An arginine sits on a strand of the target, a DUF6314 domain-containing protein from Rhodobacterales, in a site where aromatic side chains mix with charged ones. The binder is a 121-residue nanobody. Every structure and effect described here comes from a computational prediction, and no binding has been measured.

Target sequence: MRGLEGFLGTWQLEREISHGDGSSARFEGVAEWRPEGEGAVYVERGELMMGQGRFAAERRYLWDRDLRVFFDDGRFFHQVPEEGGAAAHWCDPDQYDVHYDFSRWPEWQARWQVRGPRKDYVMVSRYLPVGPSKQ

Starting nanobody: AVQLQASGGGFVQPGGSLRLSCAASGFTDSSYVRGWFRQAPGKEREFVSSIDLLDGSKNYADSVKGRFTISRDNSKNTVYLQMNSLRAEDTATYYCAKGDNLYNPGGMSYWGQGTQVTVSS

Modelled complex:
Amino acid sequence: MRGLEGFLGTWQLEREISHGDGSSARFEGVAEWRPEGEGAVYVERGELMMGQGRFAAERRYLWDRDLRVFFDDGRFFHQVPEEGGAAAHWCDPDQYDVHYDFSRWPEWQARWQVRGPRKDYVMVSRYLPVGPSKQ
Amino acid sequence: AVQLQASGGGFVQPGGSLRLSCAASGFTDSSYVRGWFRQAPGKEREFVSSIDLLDGSKNYADSVKGRFTISRDNSKNTVYLQMNSLRAEDTATYYCAKGDNLYNPGGMSYWGQGTQVTVSS
């Protein structure tokens, strides 16, 4: 069962980003769900490789016990399906679609498709557990 | 009319701090990326930091990691660059920019006026 407790702790995170113009980027780093109240703060940090550059990159979300995900300013983003599957977020004029694949838990992935007038990319994030406290 | 107003530059001693601001007005599109770039005399413009206002993603050049922090205040349509532990090599004109591509100046659709930062004894 994939409740919030299954995500808590530290994960190795690898990400591939493919833009419609043929450019691409990669990310390697760690993601952490840190307990806070009845939810968690999600933080990822690592290196983004794009073109000839390397950049320190980080991102935050808030997760609640029902697997609702919020931006760090509190706006609702999407609901993670407990058993995996699709979710979406409309942020006019951009459409964000995601598919969570938990079939190889504790390894799992999220595949994002983002489309809009100036956005056209696919992003695949793969999470691998770190340390003996993971199942 | 689109405007990016960068401010907060100045003269500071090594080890000191400054906070740059970039206020945006007149934008009607959905470009959510804001970036800070800098250019020292005789050098090419280089990436410093960026933030995606939608998903909160932040990026830093390795040269400023751990010393500079980008943040935002969406109610004021403003982004900030907190610069700590400043060094002489941080001396440059700092520019803010807006666009959809975080890391390539060619991916920015609009550039603001620069603000001068000088770090010297």

Residues are numbered sequentially along each chain, not by an antibody scheme. The arginine is target Arg59, which forms a salt bridge with Asp55 in the binder's CDR2. Nearby, the backbones of binder Lys58 and Tyr60 hydrogen-bond to those of target Glu58 and Ala56. Each step is compared with the baseline, the best design up to that point.

Is Y103F an improvement over the starting design? No, it is a predicted step backward. In CDR3, Tyr103 rests against target Leu48, while phenylalanine also reaches Ile17, His19 and Met50. However, the hydroxyl is gone and binder Tyr32 loses its contact with target Cys91, either of which may outweigh the wider packing. Tyrosine stays.

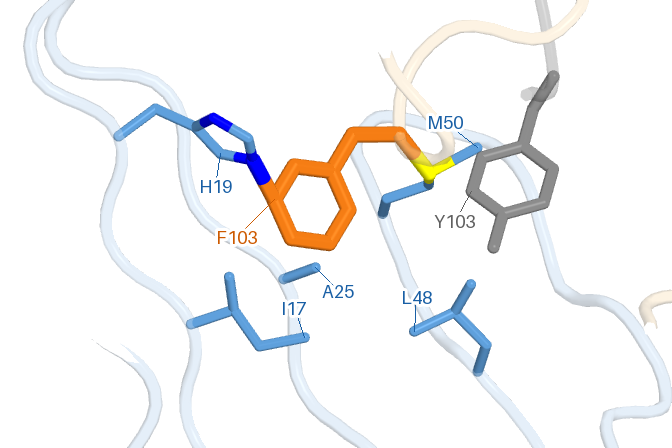
Y103F near target Ile17, His19, Leu48 and Met50, with the old binder laid onto the new pose, the old side chain gray, the new one orange and target residues blue. Throughout, dashed lines are the polar contacts of just the one model drawn; some don't hold up in repeat predictions, and the text doesn't count them.

Does S31R+L54F retain less affinity than the baseline? No, it is predicted to hold far more. In CDR1, Ser31 only grazes target Arg118, whereas arginine lies against Pro93 and makes a backbone hydrogen bond with Lys119. In CDR2, Phe54 keeps leucine's contacts with target Phe71, Cys91 and Tyr96 and extends to Phe77 and His89 in this aromatic patch. Neither substitution can take the credit alone, and both enter the baseline.

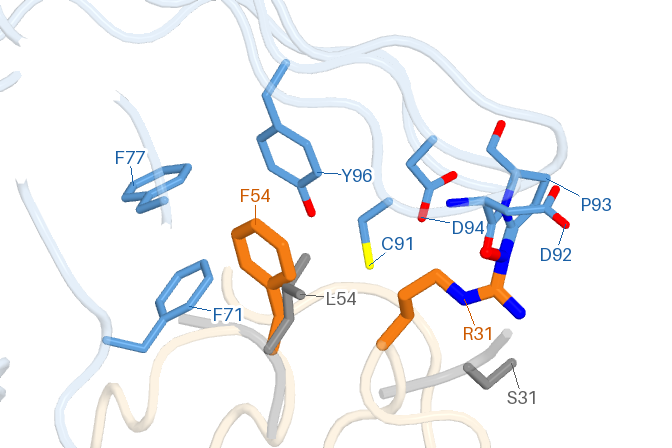
S31R+L54F with target Phe71, Phe77, Cys91, Pro93 and Tyr96.

Does D55L+D100I improve, impair or maintain binding? It is expected to impair it severely, so the baseline stands. Binder Asp55 pairs with target Arg59 and hydrogen-bonds to Tyr61, while Asp100 in CDR3 pairs with target Arg118. With hydrophobic replacements, the nanobody cannot be placed reliably. Leaving these arginines without their acidic partners is a plausible cause.

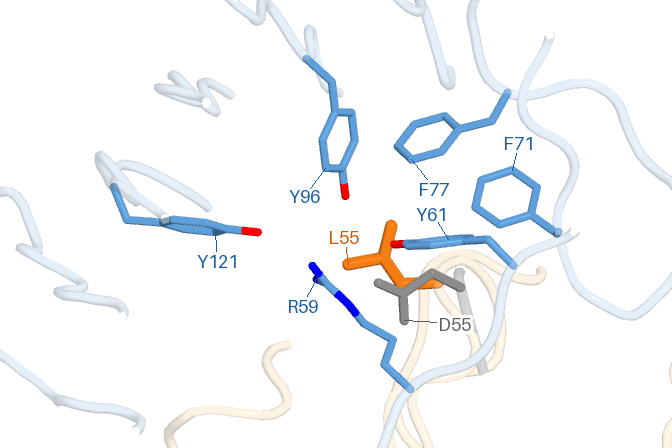
D55L with target Arg59, Tyr61 and Phe71.

Is F54K+N59Y worth pursuing? Not for binding, which is predicted to be about unchanged. Binder Lys54 gives up the aromatic packing but forms a salt bridge with target Asp94 and a hydrogen bond with Tyr96, close to the like charge of Lys119. Binder Tyr59 settles against target Leu48 and Ala57, which asparagine only brushes, while binder Arg31 loses its hold on Pro93 and Lys119. Gains and losses may cancel, and the pair is not adopted.

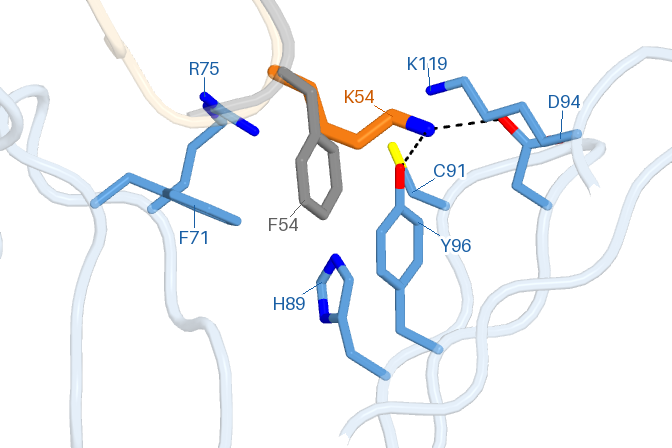
F54K with target Cys91, Asp94, Tyr96 and Lys119.

What is D55Y+G56R likely to do to binding? The prediction is that it diminishes it. Binder Tyr55 finds target Phe77, Tyr96, Tyr121 and Met123 but forfeits the salt bridge to Arg59. Its neighbor Arg56 pairs with target Asp72 and Asp73, near the positive Arg75, while the binder's framework Arg72 loses those same partners. The new bridges therefore seem only to replace existing ones. The baseline is kept.

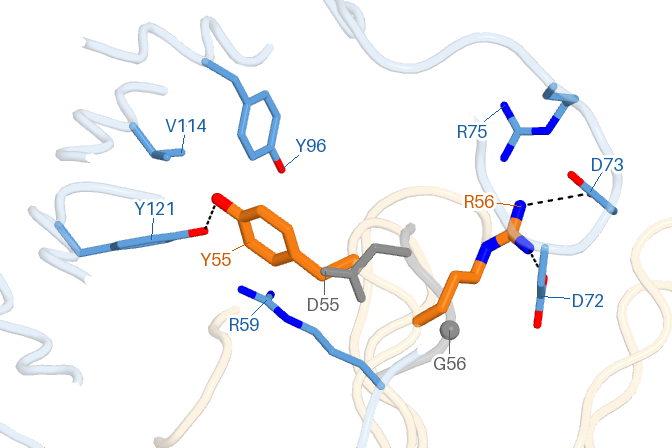
D55Y+G56R with target Arg59, Asp72, Asp73, Arg75, Tyr96 and Tyr121.

Would you keep F54I+K58T or drop it? Drop it, as modelled binding suffers badly. In the baseline, Phe54 lies in the target's aromatic patch and Lys58 pairs backbone to backbone with target Glu58. The variant has no dependable pose from which to read contacts. Both new side chains branch next to the backbone and might distort CDR2, but their effects cannot be separated.

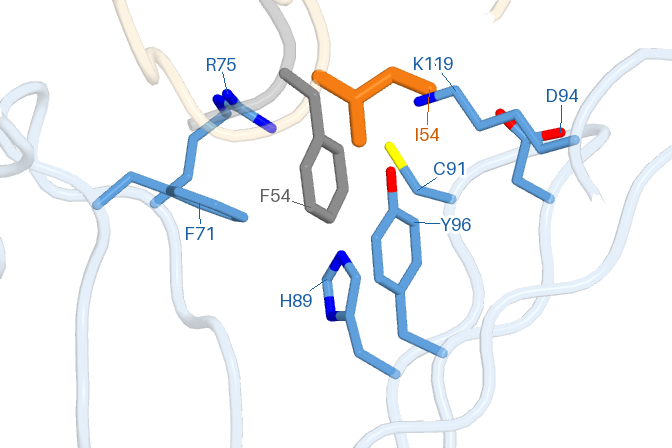
F54I with target Phe71, His89, Cys91 and Tyr96.

Is K58L an improvement over the baseline? No, it is computed to be on par. Leucine keeps both the backbone hydrogen bond and the packing with target Glu58. This suggests that the lysine's charge adds little, despite its acidic neighbor. Lys58 remains in the binder.

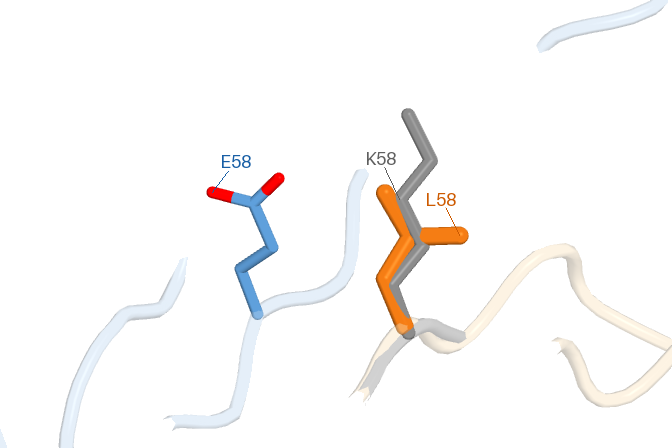
K58L beside target Glu58.

Does D100E retain less affinity than the baseline? No, its predicted affinity is about the same. Glutamate, like aspartate, lies against target Arg118 and forms a salt bridge with it. The long, flexible arginine can probably accommodate either length of acid. The baseline keeps Asp100.

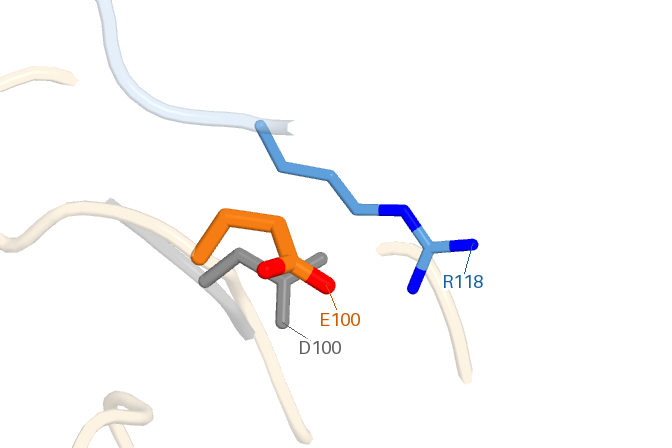
D100E beside target Arg118.

Will K58Y improve, impair or maintain binding? It is predicted to impair it greatly and is set aside. Lysine and leucine both support the backbone pairing with target Glu58, but with tyrosine no trustworthy complex emerges. A bulky ring may fit poorly where the strands meet, although there are no contacts to confirm this.

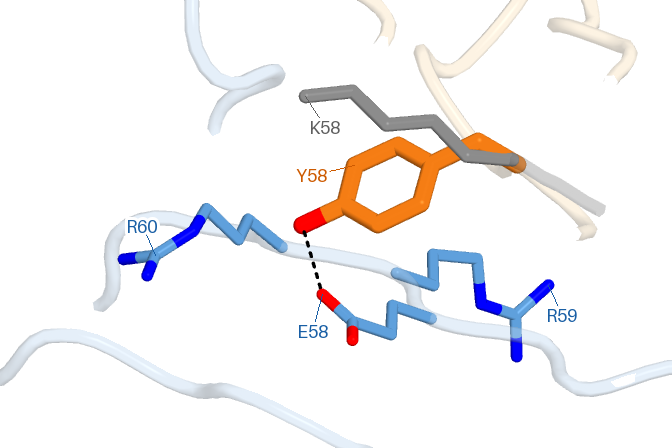
K58Y with target Glu58, Arg59 and Arg60.

Is S57A worth pursuing? Yes, it is predicted to bind better, and it joins the baseline. Serine and alanine at this CDR2 position both rest against target Arg59, so the contacts do not explain the gain. Perhaps a small nonpolar group suits the arginine's hydrocarbon stem better than a hydroxyl does.

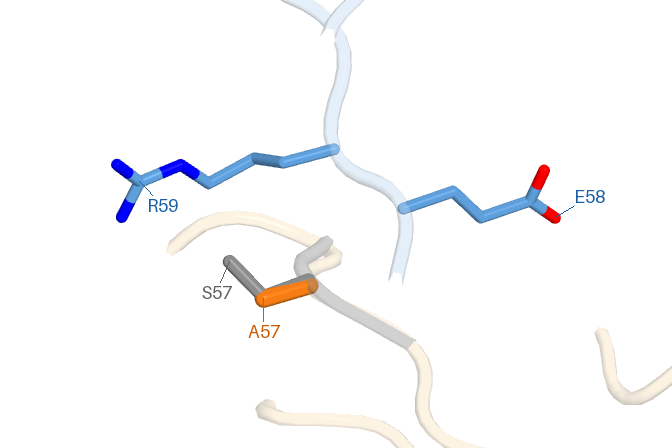
S57A with target Glu58 and Arg59.

What is G106L+S109D likely to do to binding? Next to nothing, according to the prediction. Neither original CDR3 residue touches the target consistently, and Asp109 does not either. Leu106 reaches target Phe55, binder Pro105 meets target Leu48 and Phe55, and binder Asn101 hydrogen-bonds to target His19. The extra contacts bring no evident benefit, and the pair is left out.

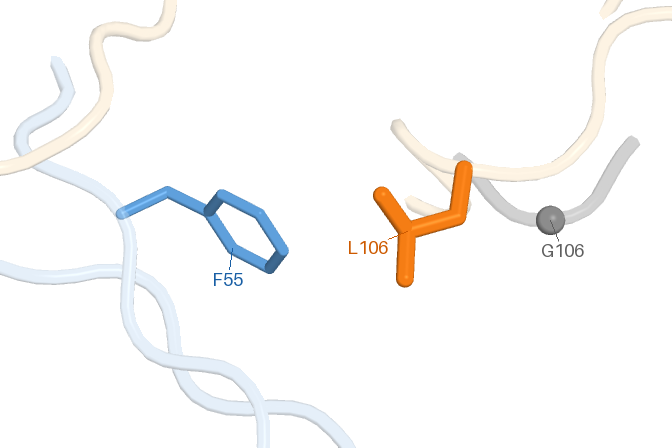
G106L beside target Phe55.

Would you keep L102I+N104R or drop it? Keep it, since computed binding improves. In CDR3, position 102 only skims the target with either side chain. Asn104 is similarly loose, but Arg104 lies against target His19, forms a salt bridge with Asp21 and hydrogen-bonds to Ser23. Binder Asn101 also gains target His19 and Tyr121, and Pro105 gains target Phe55, while binder Arg72 loses target Asp73. The arginine's reach is a plausible explanation, though it is not tested alone. Both substitutions are carried forward.

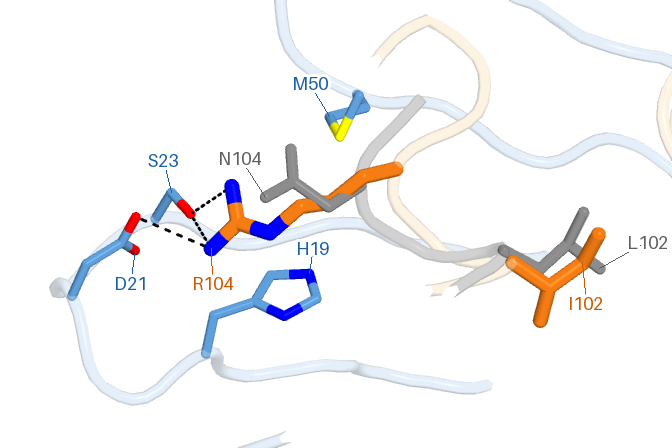
L102I+N104R with target His19, Asp21, Ser23 and Met50.

Is A57E an improvement over the baseline? No, it is a predicted setback. Binder Glu57 keeps alanine's contact with target Arg59 and adds a salt bridge to it, and binder Arg72 regains target Asp73. Yet the hydrogen bonds from binder Asp55 to target Tyr61 and from binder Asn101 to target His19 disappear, as does the contact of Pro105 with target Phe55. Another acid at Arg59 may unsettle the surrounding fit, so alanine stays.

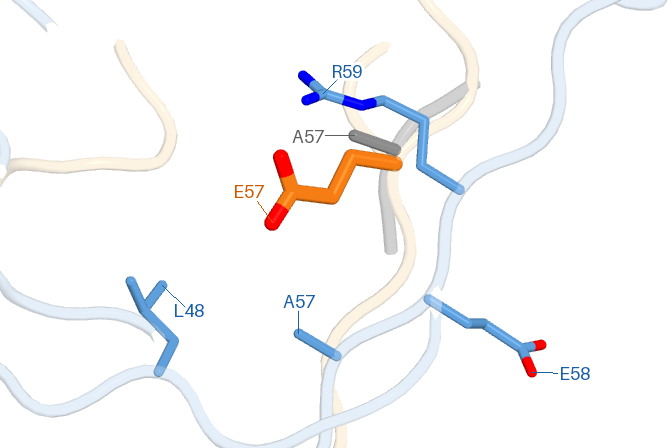
A57E with target Leu48, Ala57, Glu58 and Arg59.

Does Y32W retain less affinity than the baseline? No, it is expected to retain about as much. In CDR1, Tyr32 leans on target Arg118 and Lys119, while tryptophan touches only Arg118. Binder Asn101 and Pro105 also let go of target His19 and Phe55, so those contacts appear dispensable here. The larger ring is not adopted.

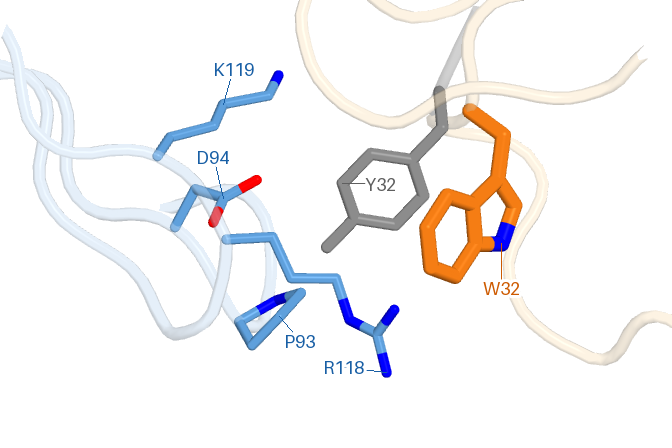
Y32W with target Pro93, Asp94, Arg118 and Lys119.

Does F54L improve, impair or maintain binding? It is predicted to maintain it. Returning to leucine gives up target Phe77 and His89, keeps Phe71, Cys91 and Tyr96, and restores a backbone hydrogen bond with Arg75. The ring seems unnecessary in this background, which hints that binder Arg31 matters in the earlier S31R+L54F gain. The baseline keeps Phe54.

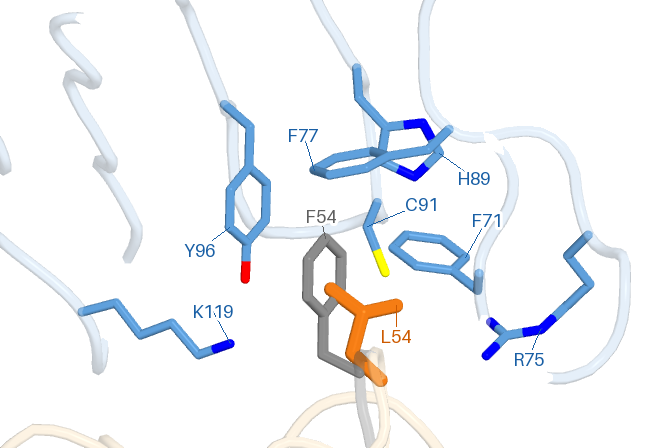
F54L with target Phe71, Arg75, Phe77, His89, Cys91 and Tyr96.

Is F54M+G56E worth pursuing? Not for binding, which is modelled as much the same. Like leucine, binder Met54 covers target Phe71, Cys91 and Tyr96 without reaching Phe77 or His89. Binder Gly56 makes little contact, whereas Glu56 approaches the like charge of target Asp72. A new salt bridge from binder Arg31 to target Asp92 may offset that repulsion. The baseline is unchanged.

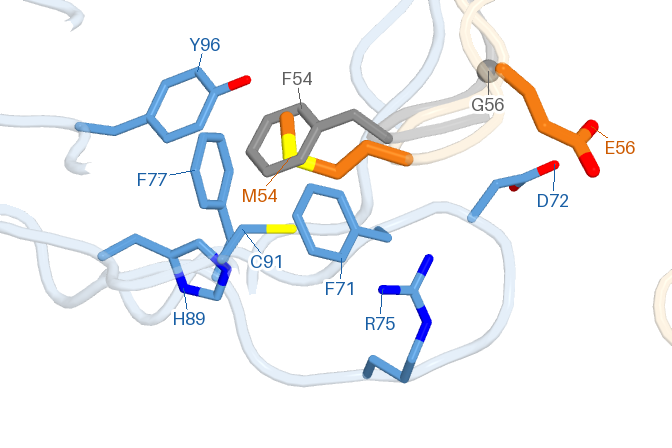
F54M+G56E with target Phe71, Asp72, Cys91 and Tyr96.

What is D55N+Y103H likely to do to binding? It is predicted to diminish it sharply, and the nanobody shifts on the target. Binder Asn55 keeps target Phe71 but loses aspartate's links to Arg59 and Tyr61. In the current baseline, Tyr103 hydrogen-bonds to target Arg59 and nestles among Ile17, Leu48, Tyr121 and Met123, whereas histidine retains only Ile17. Both substitutions remove a partner of Arg59, which may explain the size of the loss. Neither is kept.

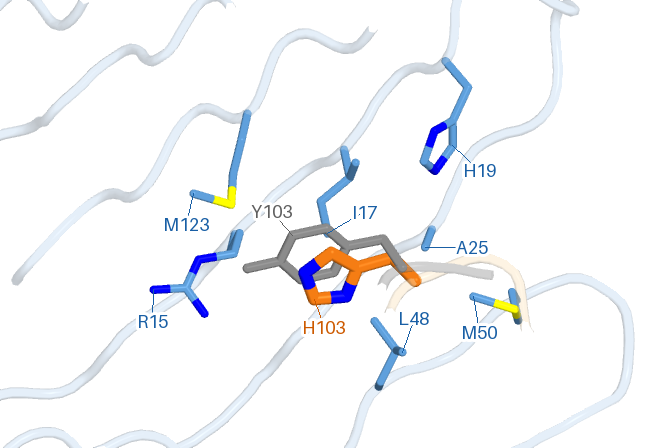
Y103H with target Ile17, His19, Leu48 and Met123.

Would you keep R31Q+R104Q or drop it? Drop it, because predicted binding suffers. Binder Arg31 touches target Cys91 near the positive Arg75, while Gln31 lies against target Arg118 instead. Binder Gln104 makes no lasting contact, giving up target His19, Asp21 and Ser23, and binder Asp55 loses target Tyr61. This fits a useful role for Arg104, although the change at position 31 may share the blame.

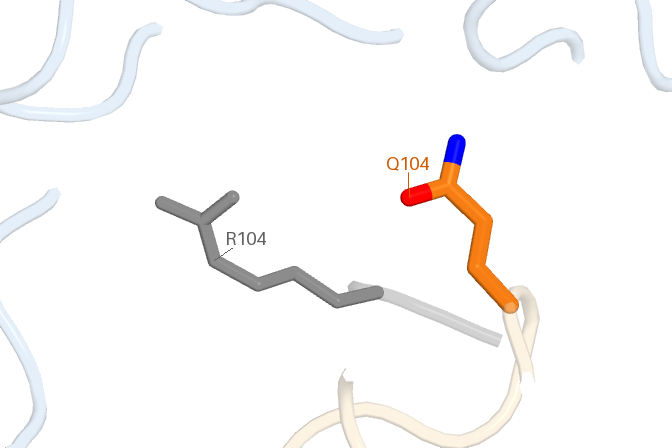
R104Q, with the old binder laid onto the new pose and no target residue near enough to draw.

The best design overall carries S31R+L54F+S57A+L102I+N104R. It is predicted to bind far better than the starting nanobody, and its interface is modelled with confidence.

Final sequence: AVQLQASGGGFVQPGGSLRLSCAASGFTDSRYVRGWFRQAPGKEREFVSSIDLFDGAKNYADSVKGRFTISRDNSKNTVYLQMNSLRAEDTATYYCAKGDNIYRPGGMSYWGQGTQVTVSS

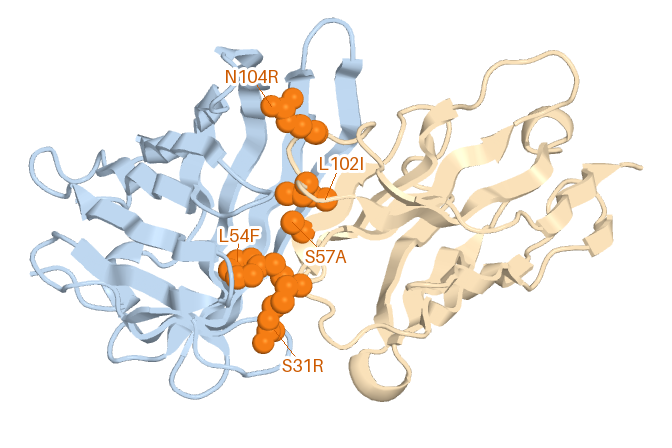
The whole final complex, with the target pale blue, the binder pale orange and side chains that differ from the start as orange spheres.

The predictions favor a binder organized around target Arg59, with aspartate at binder position 55 for the salt bridge, tyrosine at 103 for packing and a hydrogen bond, and a small alanine at 57. Binder positions 58 and 60 pair with the target's backbone, and lysine and leucine serve equally at 58. At position 54, phenylalanine or leucine suits the aromatic patch, while methionine and even lysine are tolerated alongside other substitutions. Farther out, the favored designs have an acid of either length at 100 for target Arg118, arginine at 104 for target Asp21, and arginine at 31, although neither binder arginine is tested alone.

The predictions disfavor tyrosine at binder position 58, glutamate at 57, phenylalanine at 103, the F54I+K58T pair and every tested combination that replaces Asp55. They favor preserving the network around target Arg59 over adding packing or a salt bridge at its expense.